Q: The target is an MmcQ/YjbR family DNA-binding protein from a Gemmatimonadota bacterium: MPPSALTHDDVRRLARAFPEVHEGAHMGHADLRVRDKIFASLPDDPAVVSMKIAPVNLDVLVRSDPETFRDVWGGRWVEVRLASVTRDTLRDLLEDAWRMTAPASLVNATRSDTPSVAATSERSLSH

The starting nanobody, numbered sequentially, is: QVQLQESGGGLVQAGGSLRLSCTYSGQNAYYANAGWFRQAPGKERETVATILRIGSITQYADAVKGRFTISRDNAKDTVYLEMNSLKPEDTAVYYCASYEYVGGGRFERNWGQGTQVTVSS

Computed backbone of the complex, before any changes:
């Protein structure tokens, strides 16, 4: 059987690997936040997800794979088609979006490349 | 406080090959976009090749397409530039550079010290 396309639940699971990720809603659509700032949007169309991106990276992605990556939000967000993106690429996109959005202190506190799931890791040993 | 160290430069005859390495310390190279740049005597520094963290997407200057290959090994915190079919025009100091997002909408860019590549005819 062919592998299944990635879903919004896959997006949620991947994003939860980053510190302090929470799901919210804006104008009736789910979104993903860190410290209450949105870094990814889960629209009604289950085939796509959008997330923050540096404009120079967006340009590179759109030129290299326009069927998967689109600039439909004025150059600061990438729209990603879930049927054609790989899981590893999706994880990297979400991580960049999180790193752009999280405060510097939180980004700097990450000591390993296996971050805890957000929100309830309260007792995390200071480090 | 990322530190970048290039190695692998040297003297080589035209048509030869070299492999440059750029090793990161201070932070995990996995989180950085990377690139190789070069500066010939009397010229401005120019982009040679870049590799994005996302999807390991590569871009090359026209003058090196088909001859040079950028790659990365995240387990070794190292970015490579394989240079084949070298020409005297490739003679330059080669620098690696990186950037990563450090939060708050900001990024840091870091440069190595450079490694000399000299291609004799």
């Amino acid at each position: 059987m062919p592998p299944s396309a990635l879903t919004h639940d896959d997006v949620r699971r991947l994003a939860r690997a980053f510190p302090e990720v929470h799901e919210g809603a804006h104008m009736g659509h789910a979104d993903l936040r860190v410290r209450d700032k949105i870094f990814a949007s889960l629209p009604d169309d289950p085939a796509v997800v959008s997330m923050k991106i540096a404009p120079v990276n967006l340009d590179v992605l759109v030129r290299s794979d326009p069927e998967t990556f689109r600039d439909v939000w004025g150059g600061r967000w990438v729209e990603v088609r879930l049927a054609s993106v790989t899981r590893d690429t999706l994880r990297d996109l979400l991580e960049d979006a999180w790193r752009m959005t999280a405060p510097a202190s939180l980004v700097n506190a990450t000591r390993s490349d296996t971050p805890s799931v957000a929100a309830t890791s309260e007792r995390s040993l200071s480090h | 406080q990322v530190q970048l160290q290039e190695s692998g430069g040297g003297l080589v005859q035209a048509g030869g090959s070299l492999r440059l390495s750029c090793t990161y310390s201070g932070q995990n190279a996995y989180y950085a976009n990377a690139g190789w740049f070069r500066q010939a005597p009397g010229k401005e520094r120019e982009t040679v090749a870049t590799i994005l963290r996302i999807g390991s997407i590569t871009q090359y200057a026209d003058a090196v397409k088909g001859r040079f290959t950028i790659s990365r090994d995240n387990a070794k915190d190292t970015v490579y530039l394989e240079m084949n079919s070298l020409k005297p025009e490739d003679t330059a100091v080669y620098y690696c550079a990186s950037y990563e997002y450090v939060g708050g909408g900001r990024f840091e860019r870091n440069w190595g010290q450079g490694t000399q590549v000299t291609v004799s005819s």

All structures and binding effects here are computed, not measured.

Is the binder mutation Y31E likely to harm binding?

A: Yes, it is likely harmful, so the starting design remains the template. Neither side chain at this CDR1 position holds a steady target contact, leaving the cause unclear. The binder shifts, its N28 reaching target R111 and its I57 leaving target L61.

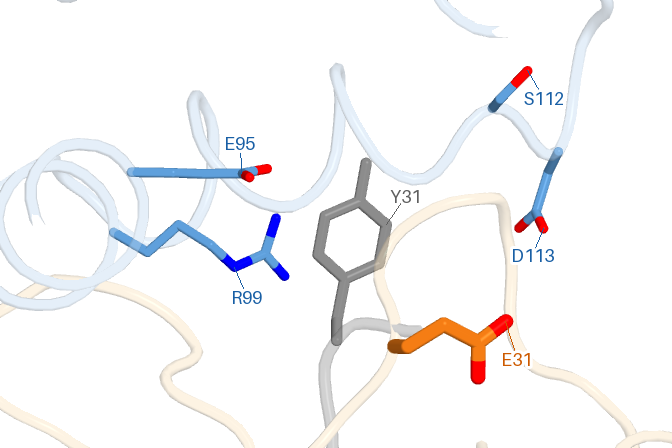
Y31E, with the old side chain gray, the new one orange, and target residues including E95 and R99 blue. The close-ups each come from a single predicted structure, whose polar contacts are dashed; the text counts only contacts that most of the models share.

Q: Will G103D let the binder engage more strongly?

A: No, about as strongly in the prediction, so the template stays. This CDR3 glycine makes a backbone hydrogen bond with target R99, whereas aspartate only grazes target A104. The pose changes, and new packing on target V56 and N57 may offset the losses.

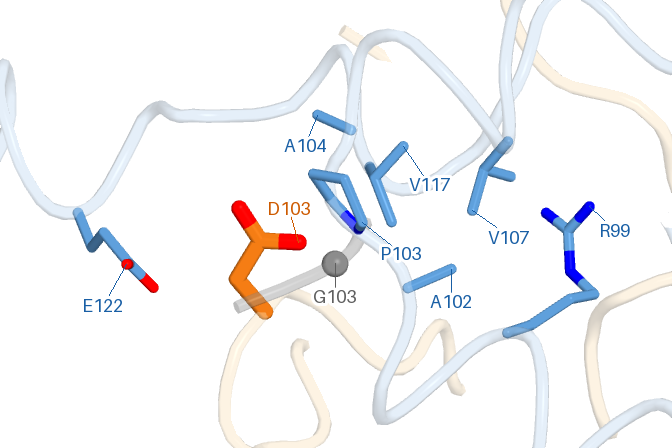
G103D with target R99, A102 and A104.

Q: Does L52H lose or gain affinity?

A: It loses a great deal of predicted affinity and is dropped. In CDR2, leucine rests against target N57 and V60, a site that may disfavor polar histidine. The mutant cannot be placed reliably, so its contacts are unknown.

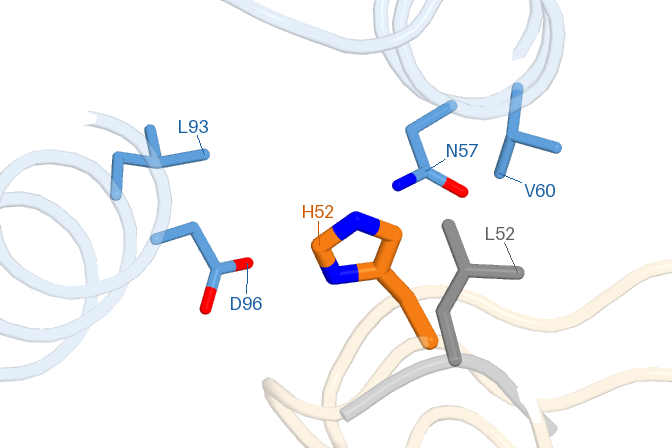
L52H with target N57 and V60.

Q: Assume Y101V is introduced. Is binding predicted to drop?

A: No, it is predicted to rise, making this the new template. The CDR3 tyrosine touches target A54, D96, R99 and M100 and hydrogen-bonds to N57. Valine keeps the R99 and M100 packing and adds a backbone hydrogen bond to R99. Its compactness may let the binder settle differently, with binder Y30 now bonding to target E95.

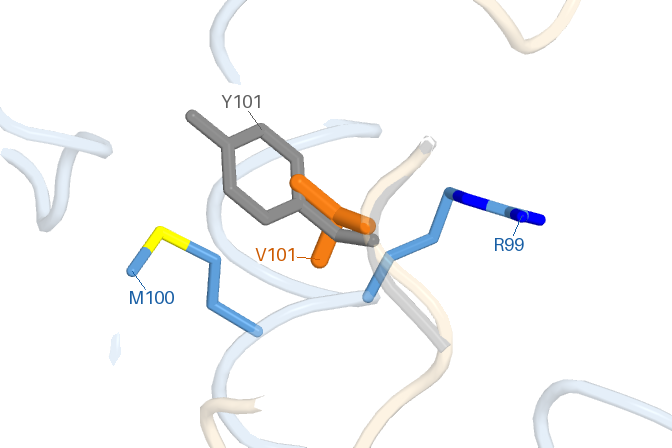
Y101V with target R99 and M100, the old binder overlaid on the new pose.

Q: Would R53Y with N110I be a step backward?

A: Yes, predicted binding worsens sharply, with no dependable pose, and neither is kept. R53 in CDR2 forms salt bridges with target D92, E95 and D96, which neutral tyrosine cannot replace. N110 in CDR3 has no stable contact, so the lost charge is a plausible cause, though not an isolated one.

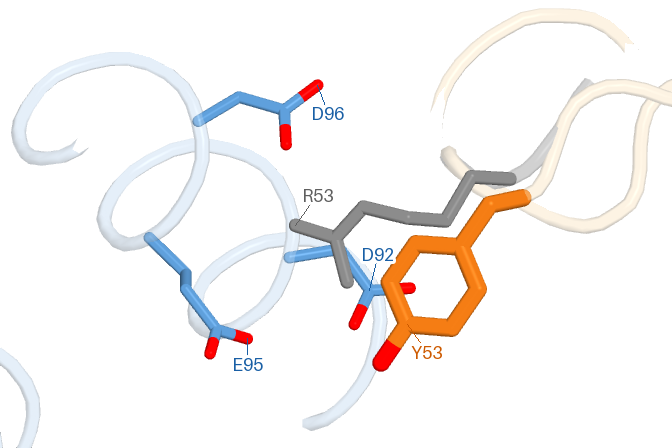
R53Y overlaid on the earlier pose, with target D92, E95 and D96.

Q: Does I54Y with F107Y retain, exceed or fall short of the template's binding?

A: It exceeds it in the prediction, and both join the template. In CDR2, Y54 preserves isoleucine's packing against target N57, L61, D92, L93 and D96 and adds hydrogen bonds to N57 and D96. A ring with a hydroxyl seems to suit this partly greasy, partly polar patch. In CDR3, Y107 meets target A54 and M100, where phenylalanine has no lasting contact. Either mutation could drive the gain.

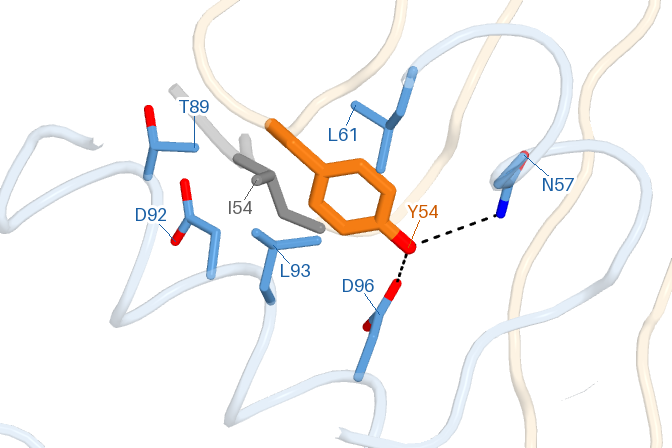
I54Y with target N57, L61, L93 and D96.

Q: Is Q27Y with Y99W likely to be harmful?

A: No, likely beneficial, and both carry forward. CDR1 position 27 only brushes target R111 either way. In CDR3, Y99W trades packing on target A54 and V56 for a hydrogen bond to N57, while binder T50 and I57 gain contact with target V60 and L61, respectively. The mutations' contributions cannot be separated.

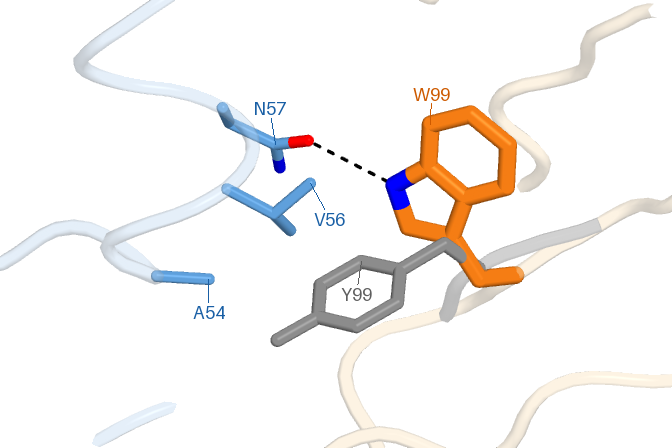
Y99W with target A54, V56 and N57.

Q: Will Y54R make the binder engage more strongly?

A: No, it is expected to bind less strongly, so tyrosine stays. Arginine forms salt bridges with target D88 and D92, but sits near the like-charged R91 and gives up the bonds to N57 and D96. The new charge pairing apparently cannot replace tyrosine's broad fit.

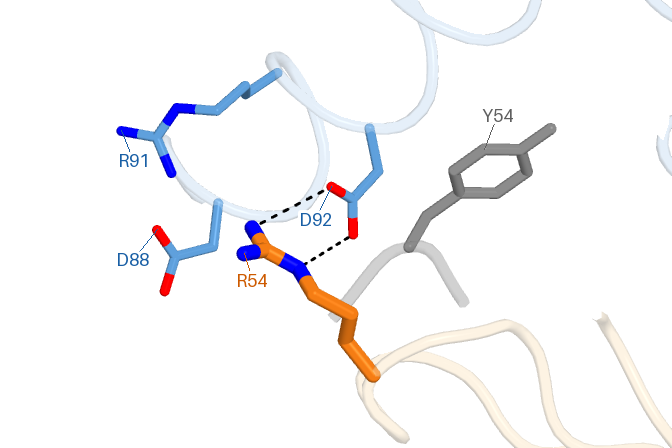
Y54R with target D88, R91 and D92, the old binder overlaid on the new pose.

Q: Does Y31E with T50P lose or gain affinity?

A: Neither, by prediction, and the template stands. Binder Y31 now lies against target R99 and R111, contacts that glutamate loses. Proline in CDR2 touches target V60 just as threonine does. Binder Y30 moves from target D92 and E95 to D96 and R99, perhaps compensating.

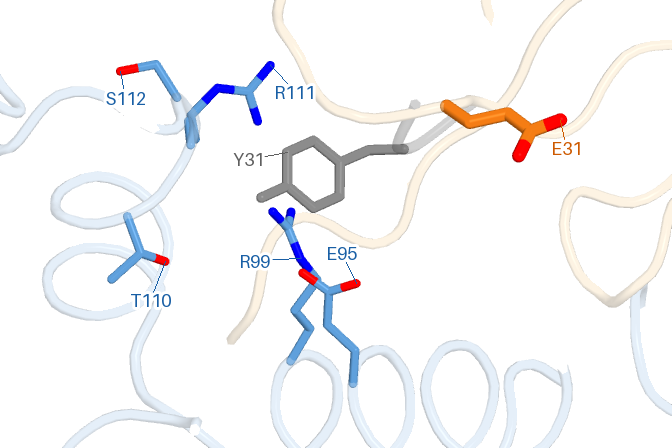
Y31E with target E95, R99 and R111.

Q: Suppose N33W and V101L are introduced. Is binding predicted to drop?

A: Yes, it is predicted to drop steeply, so both are discarded. Their own contacts do not explain it: CDR1 position 33 still skims target N57, and leucine keeps valine's interactions. The added bulk may cause the accompanying shift, which costs binder Y30 its hydrogen bonds and parts binder Y31 from target R99.

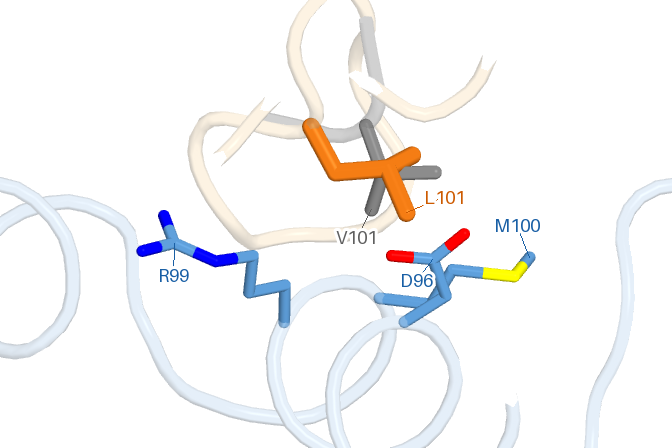
V101L with target D96, R99 and M100.

Q: Would L52D be a step backward?

A: Yes, modelled binding becomes far worse, with no trustworthy placement. Leucine, which stays, now nestles against target N57, V60 and L61. Burying a charge against that largely nonpolar surface is probably costly.

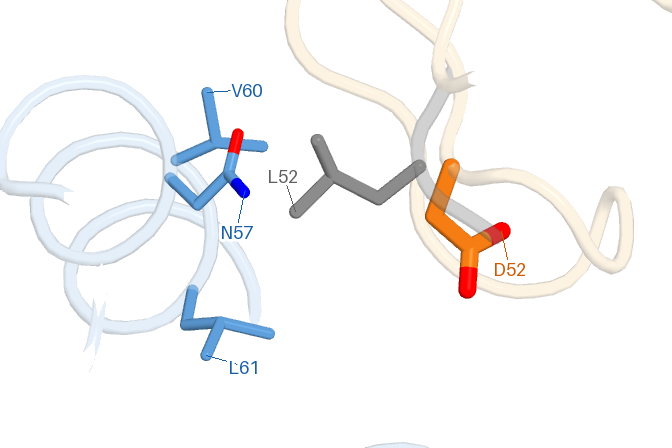
L52D overlaid on the earlier pose, with target N57, V60 and L61.

Q: Does Y30N with R53V retain, exceed or fall short of the template's binding?

A: It is predicted to fall short and is set aside. Y30 in CDR1 hydrogen-bonds to target D92 and E95, while the shorter asparagine makes no steady contact. Valine loses arginine's salt bridges and scarcely reaches target D92. Both mutations withdraw from the same acidic patch.

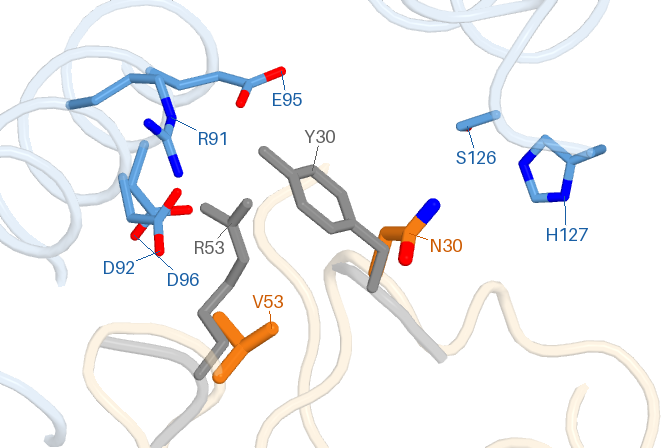
Y30N and R53V with target D92, E95 and D96.

Q: Is Y31R with G105P likely to harm binding?

A: Yes, likely harmful, so neither is adopted. Arginine gains a salt bridge to target E95 but approaches the target's positive R99. In CDR3, proline, which is rigid and lacks an amide hydrogen, loses glycine's backbone bond to target M100. Binder E100 and G103 also lose their bonds to R99. Either mutation may be responsible.

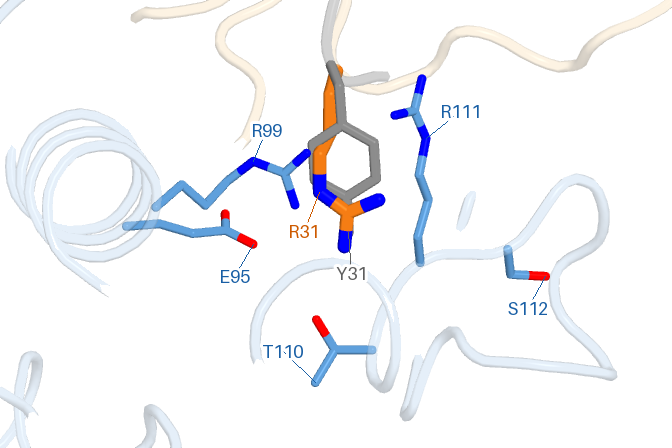
Y31R with target E95, R99 and R111.

Q: Does Y54T with E100D lose or gain affinity?

A: Predicted affinity falls heavily, and the template holds. Threonine retains only the packing on target D92 from tyrosine's wide footprint. In CDR3, E100 forms salt bridges with target R99 and R111, but the shorter aspartate reaches only R111. Lost reach may matter at both positions.

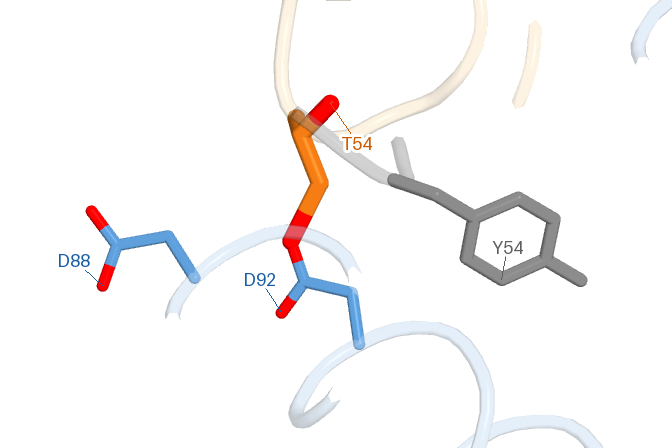
Y54T with target D88 and D92, the old binder overlaid on the new pose.

Q: Assume V101H and R106Q go in. Is binding predicted to drop?

A: Yes, a drop is predicted, and neither stays. Histidine preserves valine's contacts, and CDR3 position 106 loses only a glancing touch on target M100. The cost may be indirect, since binder Y30 loses its bond to target E95 and binder Y107 leaves target V56.

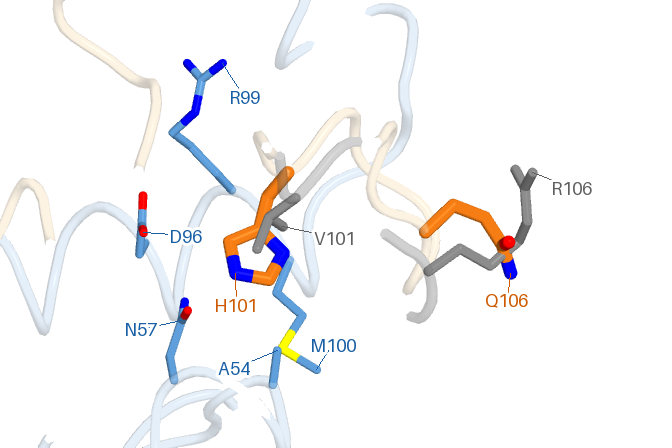
V101H and R106Q with target D96, R99 and M100.

Q: Does Y27I with Y30L retain, exceed or fall short of the template's binding?

A: It retains it in the prediction, leaving the template unchanged. Neither new residue holds on to the target, so Y27's faint touch on target R111 and Y30's bonds to target D92 and E95 appear dispensable. That hints that R53V matters more in the Y30N/R53V mutant.

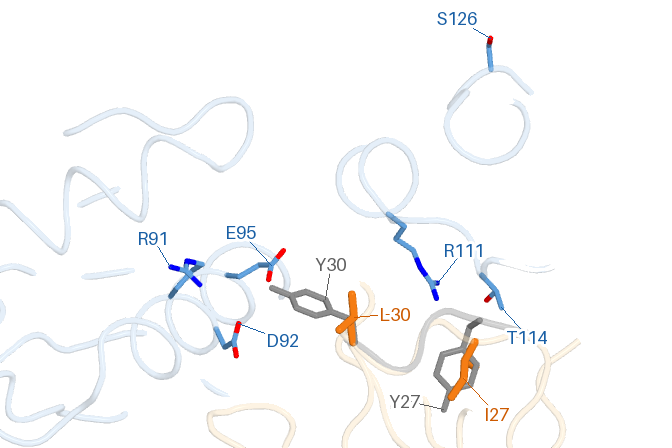
Y27I and Y30L with target D92, E95 and R111.

Q: Which design is best overall?

A: The one carrying Q27Y, I54Y, Y99W, V101 in place of tyrosine, and F107Y, which has a confidently modelled interface and far better predicted binding than the start: QVQLQESGGGLVQAGGSLRLSCTYSGYNAYYANAGWFRQAPGKERETVATILRYGSITQYADAVKGRFTISRDNAKDTVYLEMNSLKPEDTAVYYCASWEVVGGGRYERNWGQGTQVTVSS

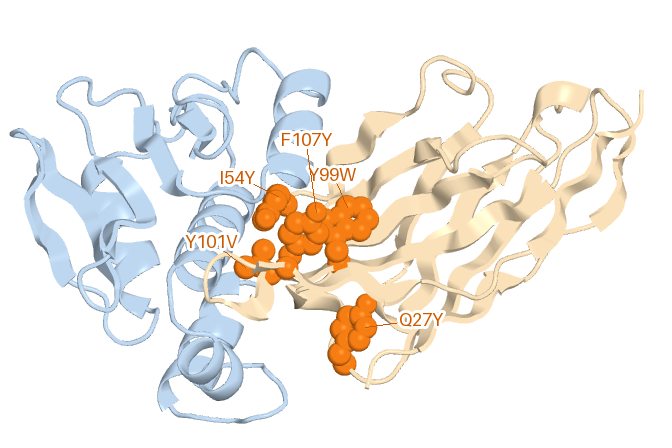
The final complex, with the target pale blue, the binder pale orange, and side chains that differ from the start as orange spheres.

Q: What does this target want from a binder?

A: In CDR2, the predictions favor nonpolar L52 against target V60 and L61, positive R53 against target D92, E95 and D96, and Y54 combining packing with hydrogen bonds. In CDR3, they favor compact V101 against target R99 and M100. Less directly, they support aromatic W99 and Y107 near target A54 to N57, acidic E100 reaching target R99 and R111, and G105 with its backbone free to bond.

They disfavor polar or charged residues at binder position 52 and arginine at 54. Paired mutations also caution against removing the charge at 53, shortening 54 or 100, enlarging 33 or 101, and placing arginine at 31 or proline at 105.